# Substitutions in a nanobody directed at a Bacillus subtilis EIIB component

A surface rich in methionine poses a problem of fit: its flexible, nonpolar side chains offer area to bury but little to fix a partner's orientation. The site considered here, on the oligo-beta-mannoside-specific EIIB component of the Bacillus subtilis phosphotransferase system, mixes such side chains with polar groups across helices and loops. The binder is a 123-residue nanobody (VHH). Every structure and binding outcome below is computed, and none is measured.

Target sequence: MKKILLACSSGMSTSLLVTKMKEYAQSIGEEAEIWAVGQDKAKEDMRKADAVLIGPQMSFLKSELQKEADQYNIQVEVIDMMAYGMADGKKAYEQALSLMVNQ

Starting nanobody: EVQLVESGGGVVQPGRSLRLSCAASGFTISESNMHWVRQAPGKGLEWIGNIYFFGITLYNPSLKSLVTISRDDSTNTLYLQMNSLRAEDTAIYYCARTPPDVFFVLIEFLDSWGKGTLVTVSS

Predicted complex (target, then binder):
């Protein structure tokens, strides 16, 4: 089971993107656990994940979050800006998968 | 009352540059996500790009090399710089906004619109 954490501000936009990613994973027959947390829980929750995408608003935290993620051998990346803006669940999901391939 | 007023449109020769302005009142633009959209004659609405309240810009990939969006928080004004204009850039140009918690750039989420400014690119 693939485990994907979105570290984003909460709100309708984040919830919809998570839903779109889950719908895409299901449409291709993949089992995935996908969830979102705010800045304050990102470090705590990343140990549960195989990959972490962070929202553009939190991009200044990438280095800090990557240092923490290195302890778990997890890659952290800023979500593709168009995937975020367009609520593109496929593109966001595929980005997360690309972070796992480098493991 | 929320108002958005575009200006700077007109007739311009191909290859030239043009900067459009959008004066905002009734809200602070640095607390919203601001967008530019255009509609060419006989065409649907085309999203050009935005600037998020936190300052990051996003552009339609087909226009990214031709346009720049900026804002001046001290004058509450949004700008669209367009370069190397072509006849197909003839359109009515609108500014619009979404609330800060709406990060989508989909046109159906734009809650306030200006009246538009016409740009005609013609010899």
């Amino acid at each position: 089971m693939k485990k994907i954490l979105l570290a984003c501000s909460s709100g309708m936009s984040t919830s919809l993107l998570v839903t779109k990613m889950k719908e895409y994973a299901q449409s291709i027959g993949e089992e995935a656990e996908i969830w979102a947390v705010g800045q304050d829980k990102a470090k705590e929750d990343m140990r549960k994940a195989d990959a972490v995408l962070i929202g553009p608003q939190m991009s200044f935290l990438k280095s800090e979050l990557q240092k923490e993620a290195d302890q778990y051998n997890i890659q952290v990346e800023v979500i593709d800006m168009m995937a975020y803006g367009m609520a593109d669940g496929k593109k966001a999901y595929e980005q997360a998968l690309s972070l796992m391939v480098n493991q | 009352e929320v108002q958005l007023v575009e200006s700077g449109g007109g007739v311009v020769q191909p290859g030239r540059s043009l900067r459009l302005s959008c004066a905002a009142s009734g809200f602070t633009i640095s607390e919203s996500n601001m967008h530019w959209v255009r509609q060419a004659p006989g065409k649907g609405l085309e999203w050009i790009g935005n600037i998020y309240f936190f300052g990051i810009t996003l552009y339609n990939p087909s226009l990214k090399s031709l346009v720049t969006i900026s804002r001046d928080d001290s004058t509450n004004t949004l700008y669209l710089q367009m370069n190397s204009l072509r006849a197909e850039d003839t359109a009515i140009y609108y500014c619009a906004r979404t609330p800060p918690d709406v990060f989508f750039v989909l046109i159906e989420f734009l809650d306030s619109w200006g009246k538009g400014t016409l740009v005609t690119v013609s010899s």

Numbering is sequential along each chain and follows no antibody scheme. Target residues are labelled as such, and all others belong to the binder.

## The starting contacts of CDR2 and CDR3

In CDR2, Tyr52, Ile56 and Leu58 gather around target Met81, while Phe54 rests against target Pro56 and Gln57. Leu58 and framework Pro61 meet target Met82. In CDR3, residues 103 to 106 cover target Ser13, Leu16 and Tyr84 to Ala87. The backbone of Phe103 hydrogen-bonds to target Ser13, and that of Val105 to the backbone of target Gly85. This design is the initial running best, and each variant is made from the running best of the moment.

The Ile107Pro variant is predicted to bind about as tightly as the running best and is not retained. Neither side chain makes a lasting target contact, which may explain why proline is tolerated. A new backbone hydrogen bond from Asp101 to target Ser13 and contact between Val102 and target Met12 bring no net benefit.

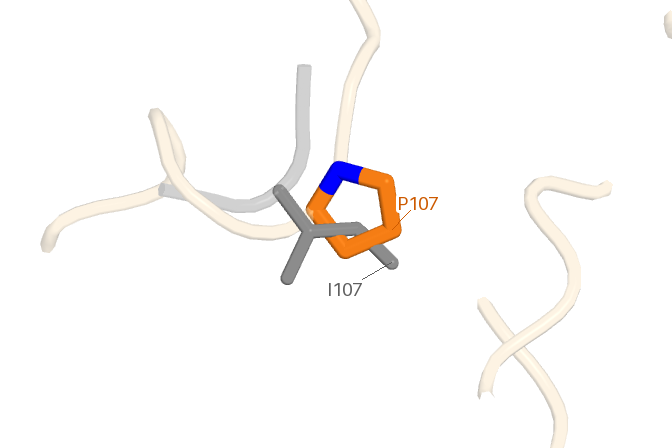
Ile107Pro, with the old side chain in gray and the new in orange; target residues, blue in close-ups, are too distant to be drawn here. Throughout, dashed lines are the polar contacts of just the one model drawn; the text goes by what most predictions agree on, which may be fewer bonds.

Phe54Tyr leaves the modelled hold on the target neither tighter nor looser, and is set aside. It adds a hydroxyl to the ring lying against target Pro56 and Gln57. The variant cannot be placed reliably, so whether that packing survives is unknown.

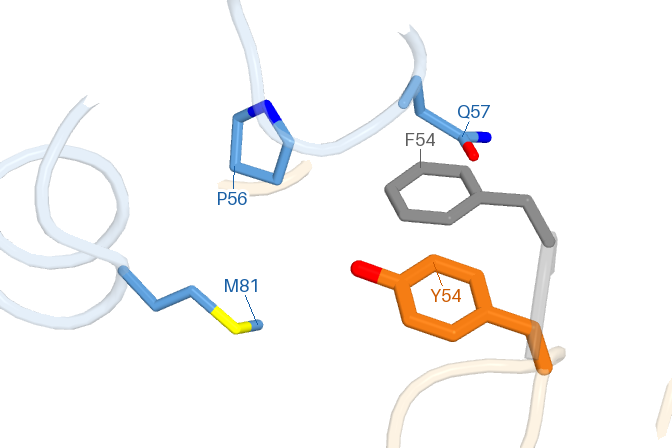
Phe54Tyr with target Pro56, Gln57 and Met81.

The Phe109Tyr substitution in CDR3 is neutral for predicted binding and is not kept. Tyrosine settles against target Met12, which phenylalanine only grazes. Phe103 and Phe104 also gain contacts, but Val105 loses target Met86, so the changes may offset one another.

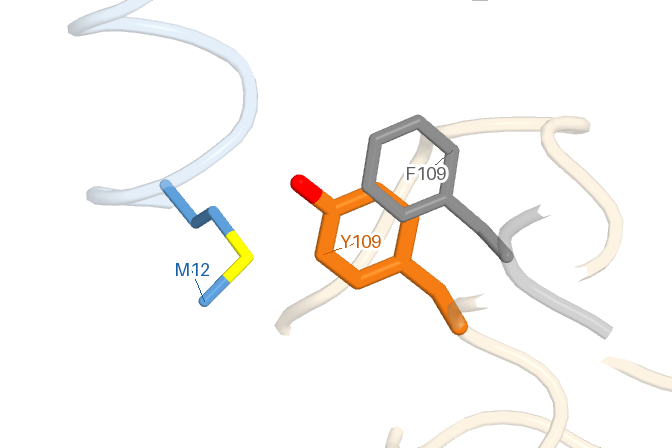
Phe109Tyr beside target Met12.

With Phe54His + Asp101Ser + Phe103Thr in place, the binder is predicted to underperform the running best, which stands. Smaller, more polar residues replace the rings that cover target Pro56, Gln57 and Tyr84, while the original Asp101 only brushes target Ser13. Lost nonpolar packing is a possible cause, but no dependable arrangement emerges to confirm it.

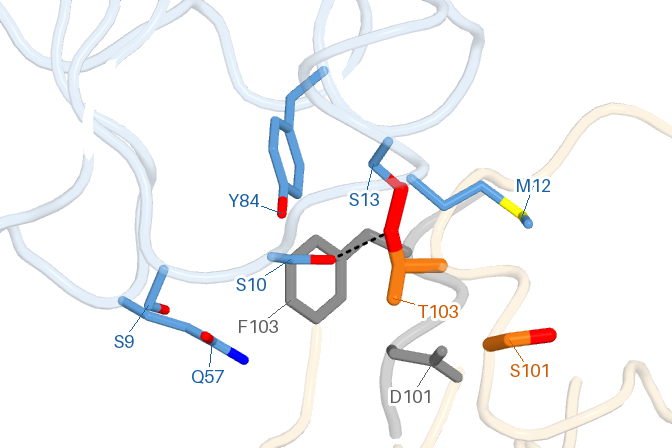
Phe103Thr and Asp101Ser near target Met12, Ser13, Gln57 and Tyr84.

The modelled interface after Tyr52Phe + Phe54Leu + Phe109Tyr is plausibly less stable, and the variant is dropped. It removes a hydroxyl from the residue on target Met81 and an aromatic ring from beside target Pro56 and Gln57. Because Phe109Tyr alone is neutral, suspicion falls on the CDR2 pair, although the new geometry is uncertain.

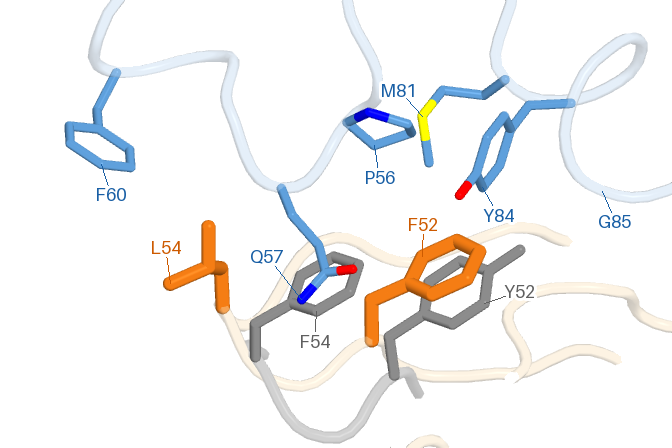
Phe54Leu and Tyr52Phe near target Pro56, Gln57, Met81 and Tyr84.

## The surface around target Tyr84, Gly85 and Met86

Tyr52Trp + Phe103Ser + Phe104Leu greatly enhances predicted affinity and becomes the running best. Where tyrosine meets only target Met81, the larger indole of Trp52 also reaches target Pro56 and Tyr84. Ser103 preserves both the backbone hydrogen bond to target Ser13 and the contact with target Tyr84, so neither requires a ring.

Leu104 still lies against target Ser13, Leu16 and Ala87 and adds a backbone hydrogen bond to that serine, while Val102 gains target Met12. More bulk in CDR2 and less in CDR3 may let both loops seat more closely, but the three contributions cannot be separated.

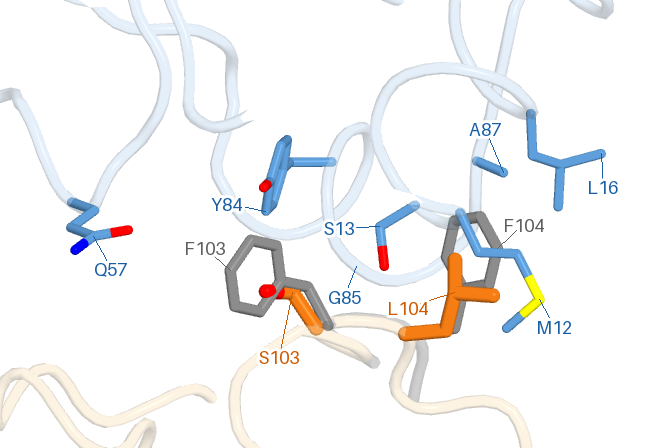
Phe104Leu and Phe103Ser near target Ser13, Leu16, Tyr84 and Ala87.

The Pro99Ala + Ser103Phe + Phe109Tyr variant is expected to bind slightly less tightly than the running best and is not retained. Position 99 has no persistent target contact with either residue, and position 109 stays on target Met12. The restored Phe103 adds packing against target Ser13 and Gln57, yet Phe53, Ile56 and Pro61 lose target Gln57, Pro56 and Met82, respectively. Local gains may therefore come at a cost elsewhere.

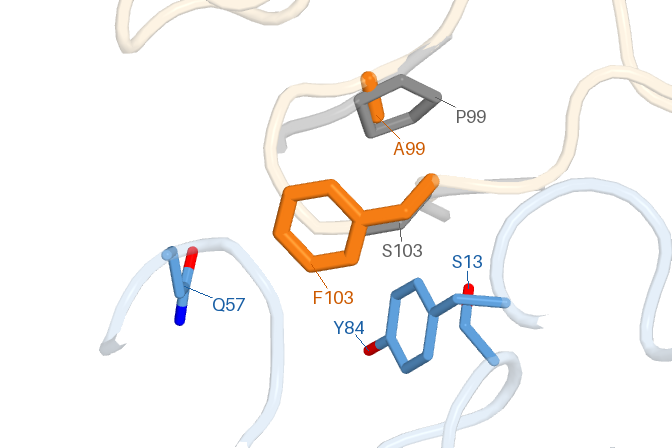
Ser103Phe and Pro99Ala with target Ser13, Gln57 and Tyr84.

Trp52Phe + Leu104Gly + Val105Pro makes the computed hold far looser and is discarded. No trustworthy complex is obtained, so any explanation rests on the former contacts. Phenylalanine offers less surface than the indole, and glycine removes the side chain that meets target Leu16. Proline lacks an amide hydrogen and restricts the backbone, which could disrupt the hydrogen bond to target Gly85.

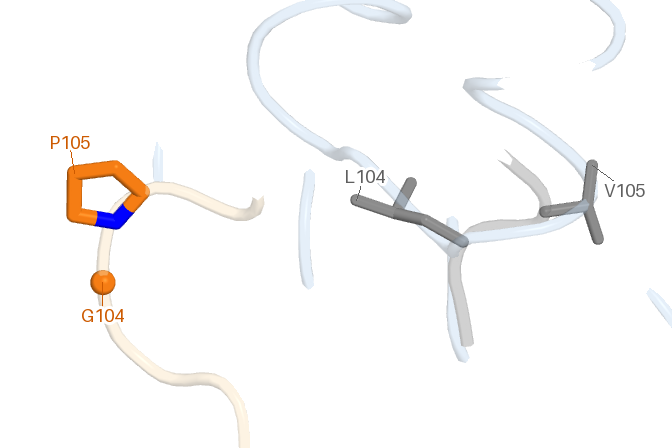
Leu104Gly and Val105Pro, with the old binder laid onto the new pose and no target residue near enough to be drawn.

The Leu106Met substitution slightly helps predicted binding and joins the running best. Both residues lie against target Met86. The unbranched, flexible methionine may adapt a little better to that neighbour, though the contacts themselves show no difference.

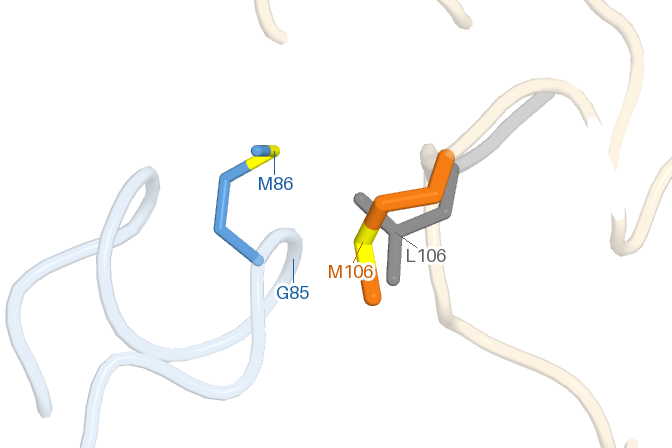
Leu106Met beside target Gly85 and Met86.

With Phe109Tyr in place, this binder matches the running best in the predictions, and Phe109 stays. Either ring covers target Met12. Asp101 and Ser103 gain hydrogen bonds to target Ser13 and Trp52 reaches target Gly85, while Phe53 and Ile56 release target Gln57 and Pro56, apparently an even exchange.

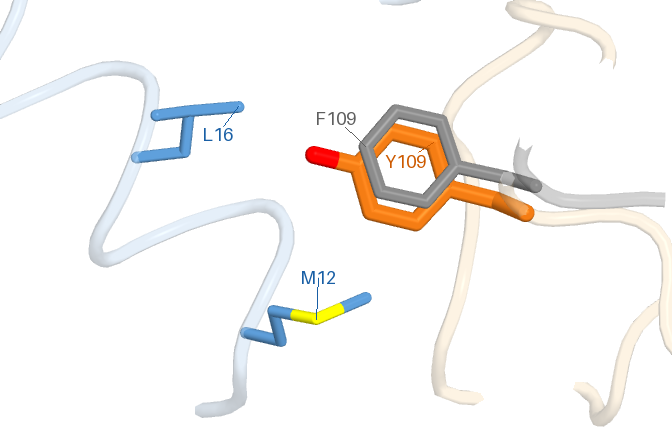
Phe109Tyr with target Met12 and Leu16.

After Met106Leu + Ile107Pro + Asp111Gln, the modelled interface is plausibly as stable as before, and the running best is unchanged. Leucine maintains the contact with target Met86, and positions 107 and 111 have no steady partner on the target, which may explain the tolerance. Among other shifts, framework Trp47 gains target Met82, and Ser103 loses a hydrogen bond to target Tyr84 that is present in the running best.

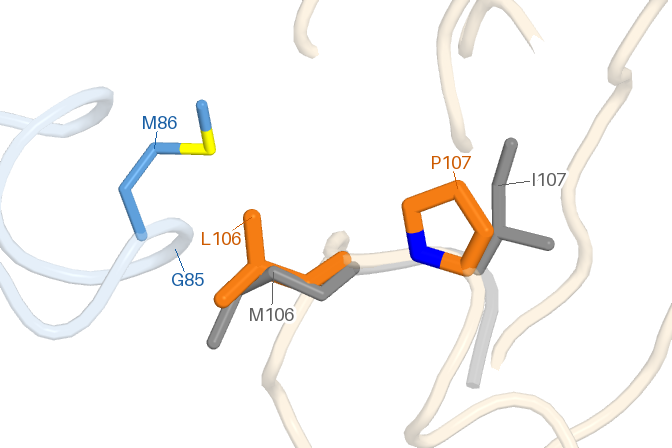
Met106Leu and Ile107Pro with target Gly85 and Met86.

## The surface around target Met12, Ser13 and Gln57

Val102Asn + Ser103Phe + Met106Leu reduces predicted affinity and is not kept. Asn102 and Leu106 preserve the contacts with target Met12 and Met86, while Phe103 spreads over target Ser10, Ser13, Gln57 and Tyr84. Meanwhile Trp52, Phe53 and Ile56 lose target Tyr84, Gln57 and Pro56, respectively, suggesting that the ring competes with CDR2 for the same surface.

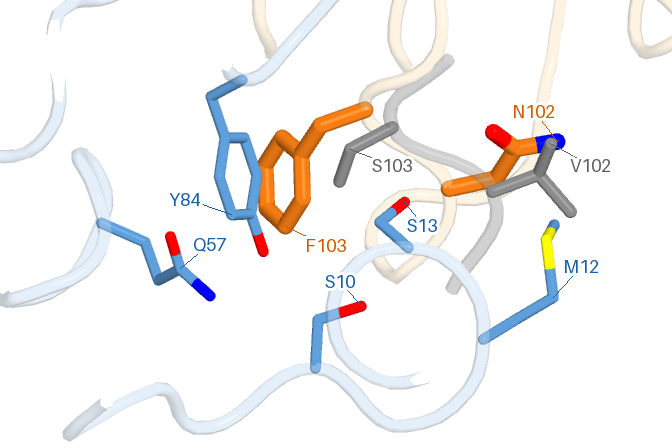
Ser103Phe and Val102Asn with target Ser10, Met12, Ser13, Gln57 and Tyr84.

The Phe54Thr + Ile56Leu + Ser103Ile variant is predicted to bind far less tightly than the running best and is discarded. Thr54 hydrogen-bonds to target Gln57 but leaves target Pro56, and Leu56 trades target Met81 for target Gln57. Ile103, having no hydroxyl, loses the hydrogen bond to target Tyr84. Val102 and Leu104 also release target Met12 and Leu16, so the new polar contact seems a poor return for the nonpolar packing lost.

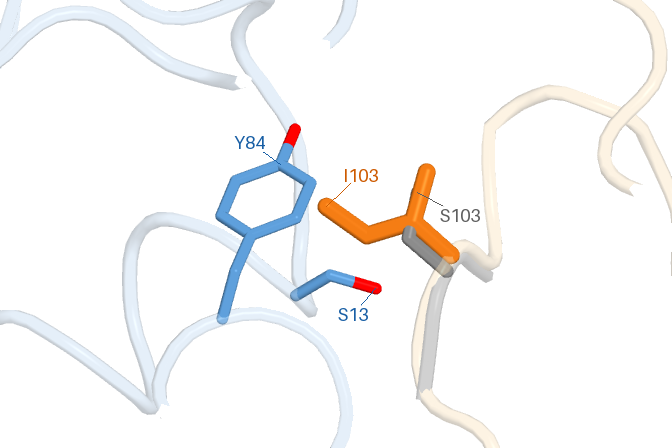
Ser103Ile with target Ser13 and Tyr84.

Phe53Tyr + Val102Asn + Ser103Phe leaves the computed hold about the same and is not carried forward. Tyr53 only skims target Gln57, against which Phe53 rests, and Asn102 stays on target Met12. Phe103 again exchanges the hydrogen bond to target Tyr84 for broader packing. Ile56 loses target Pro56 and Met81, perhaps balanced by new backbone hydrogen bonds from Asp101 to target Ser10 and Ser13.

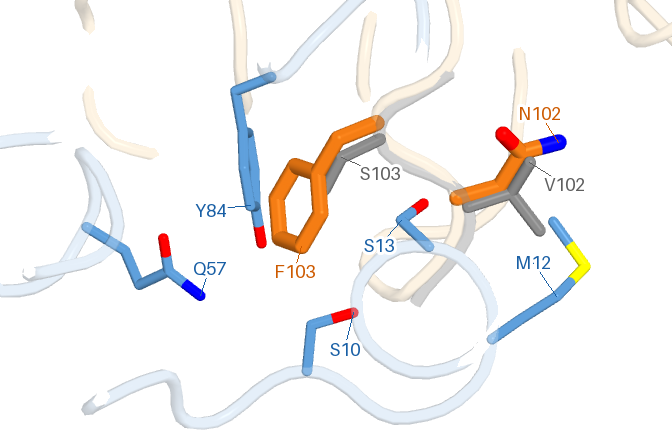
Ser103Phe and Val102Asn near target Ser10, Met12, Ser13, Gln57 and Tyr84.

The Asp101Glu + Val102Asn + Ser103Phe combination is neutral for predicted binding, so the running best stands. Glu101 turns a marginal contact with target Ser13 into a backbone hydrogen bond, although aspartate does the same in other variants. Asn102 keeps target Met12, and Phe103 extends to target Gln57. Against these, Phe53, Ile56 and Phe109 lose target Gln57, Pro56 and Met12, respectively.

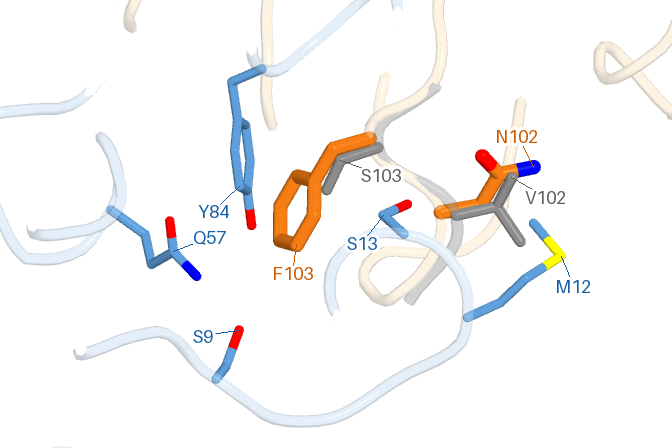
Ser103Phe and Val102Asn with target Ser9, Met12, Ser13, Gln57 and Tyr84.

With Phe53Tyr + Val102Asn + Phe109Tyr in place, the binder is predicted to outperform the running best and replaces it. Asn102 and Tyr109 remain on target Met12 and Tyr53 eases away from target Gln57, so the contacts do not explain the gain. All three add polar groups, which might suit partly exposed positions. Phe109Tyr alone is neutral, as is the other pair alongside Ser103Phe, so the benefit appears to depend on context.

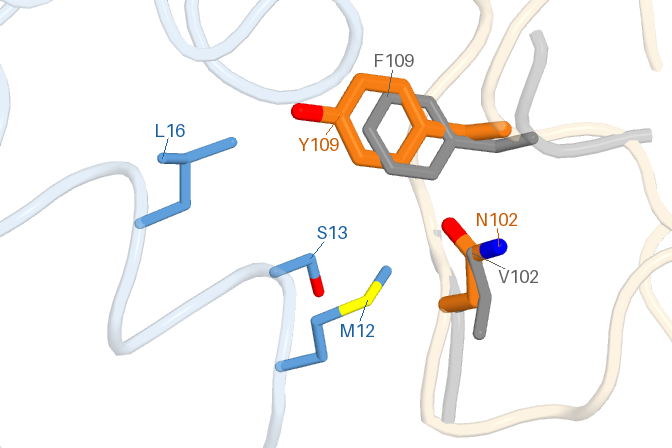
Val102Asn and Phe109Tyr with target Met12, Ser13 and Leu16.

The modelled interface after Met106Leu is plausibly as stable as before, and Met106 stays. Leucine again meets target Met86. Trp47 and Trp52 gain target Met82 and Pro56, while Ser103 loses its hydrogen bond to target Tyr84. The earlier advantage of methionine is thus small and not evident in every background.

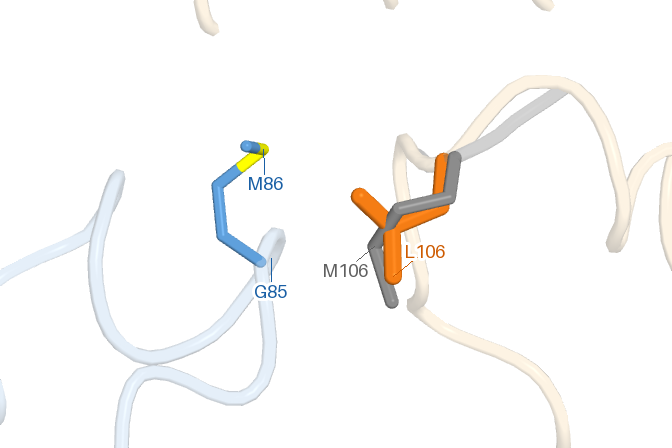
Met106Leu beside target Gly85 and Met86.

Trp52Phe + Asn102Ser + Ser103Phe sharply reduces predicted affinity and is dropped. Phe52 retains target Met81 but no longer reaches target Tyr84, and the shorter Ser102 leaves target Met12. Phe103 gains packing but forfeits the hydrogen bond to target Tyr84. Phe54 and Ile56 both lose target Pro56, suggesting a poorer fit across the two loops that cannot be assigned to one substitution.

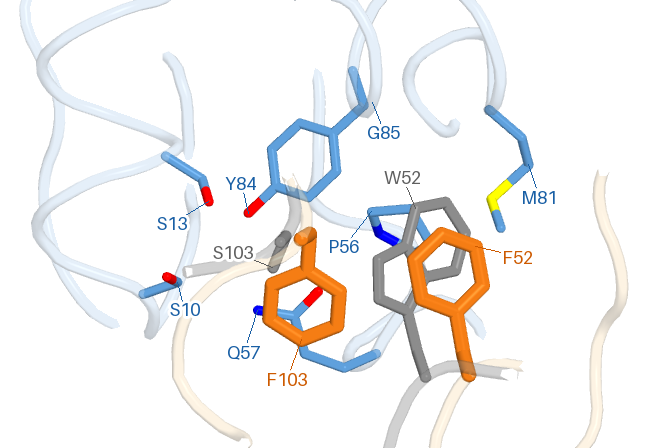
Ser103Phe and Trp52Phe near target Ser13, Pro56, Gln57, Met81 and Tyr84.

## The whole interface

The best design overall carries Tyr52Trp + Phe53Tyr + Val102Asn + Phe103Ser + Phe104Leu + Leu106Met + Phe109Tyr. It is predicted to bind far better than the starting nanobody, and its interface is modelled with confidence.

Final nanobody: EVQLVESGGGVVQPGRSLRLSCAASGFTISESNMHWVRQAPGKGLEWIGNIWYFGITLYNPSLKSLVTISRDDSTNTLYLQMNSLRAEDTAIYYCARTPPDNSLVMIEYLDSWGKGTLVTVSS

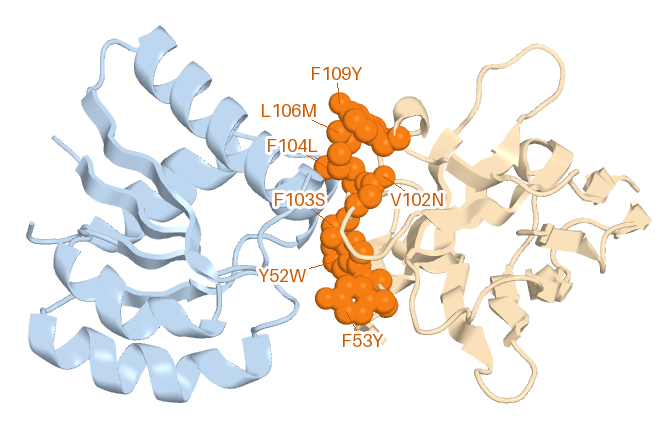
The final complex, with the target in pale blue, the binder in pale orange and side chains that differ from the start as orange spheres.

In CDR2, the predictions favor broad nonpolar cover: tryptophan at 52 across target Met81 and Tyr84, an aromatic ring at 54 on target Pro56 and Gln57, and Ile56 and Leu58, with framework Pro61, along target Pro56, Met81 and Met82.

In CDR3, they favor backbone hydrogen bonds from positions 101 and 103 to target Ser13 and from Val105 to target Gly85. These are accompanied by a small hydroxyl-bearing residue at 103 beside target Tyr84, leucine at 104 against target Met12 and Leu16, and methionine or leucine at 106 on target Met86. Asn102 and Tyr109 flank target Met12 and are favored as a set with Tyr53.

The predictions argue against shrinking the side chains at 52 and 54, placing bulk at 103, or introducing glycine and proline at 104 and 105, although each caution rests on combined substitutions. They favor keeping both loops seated together over adding contacts at any single residue.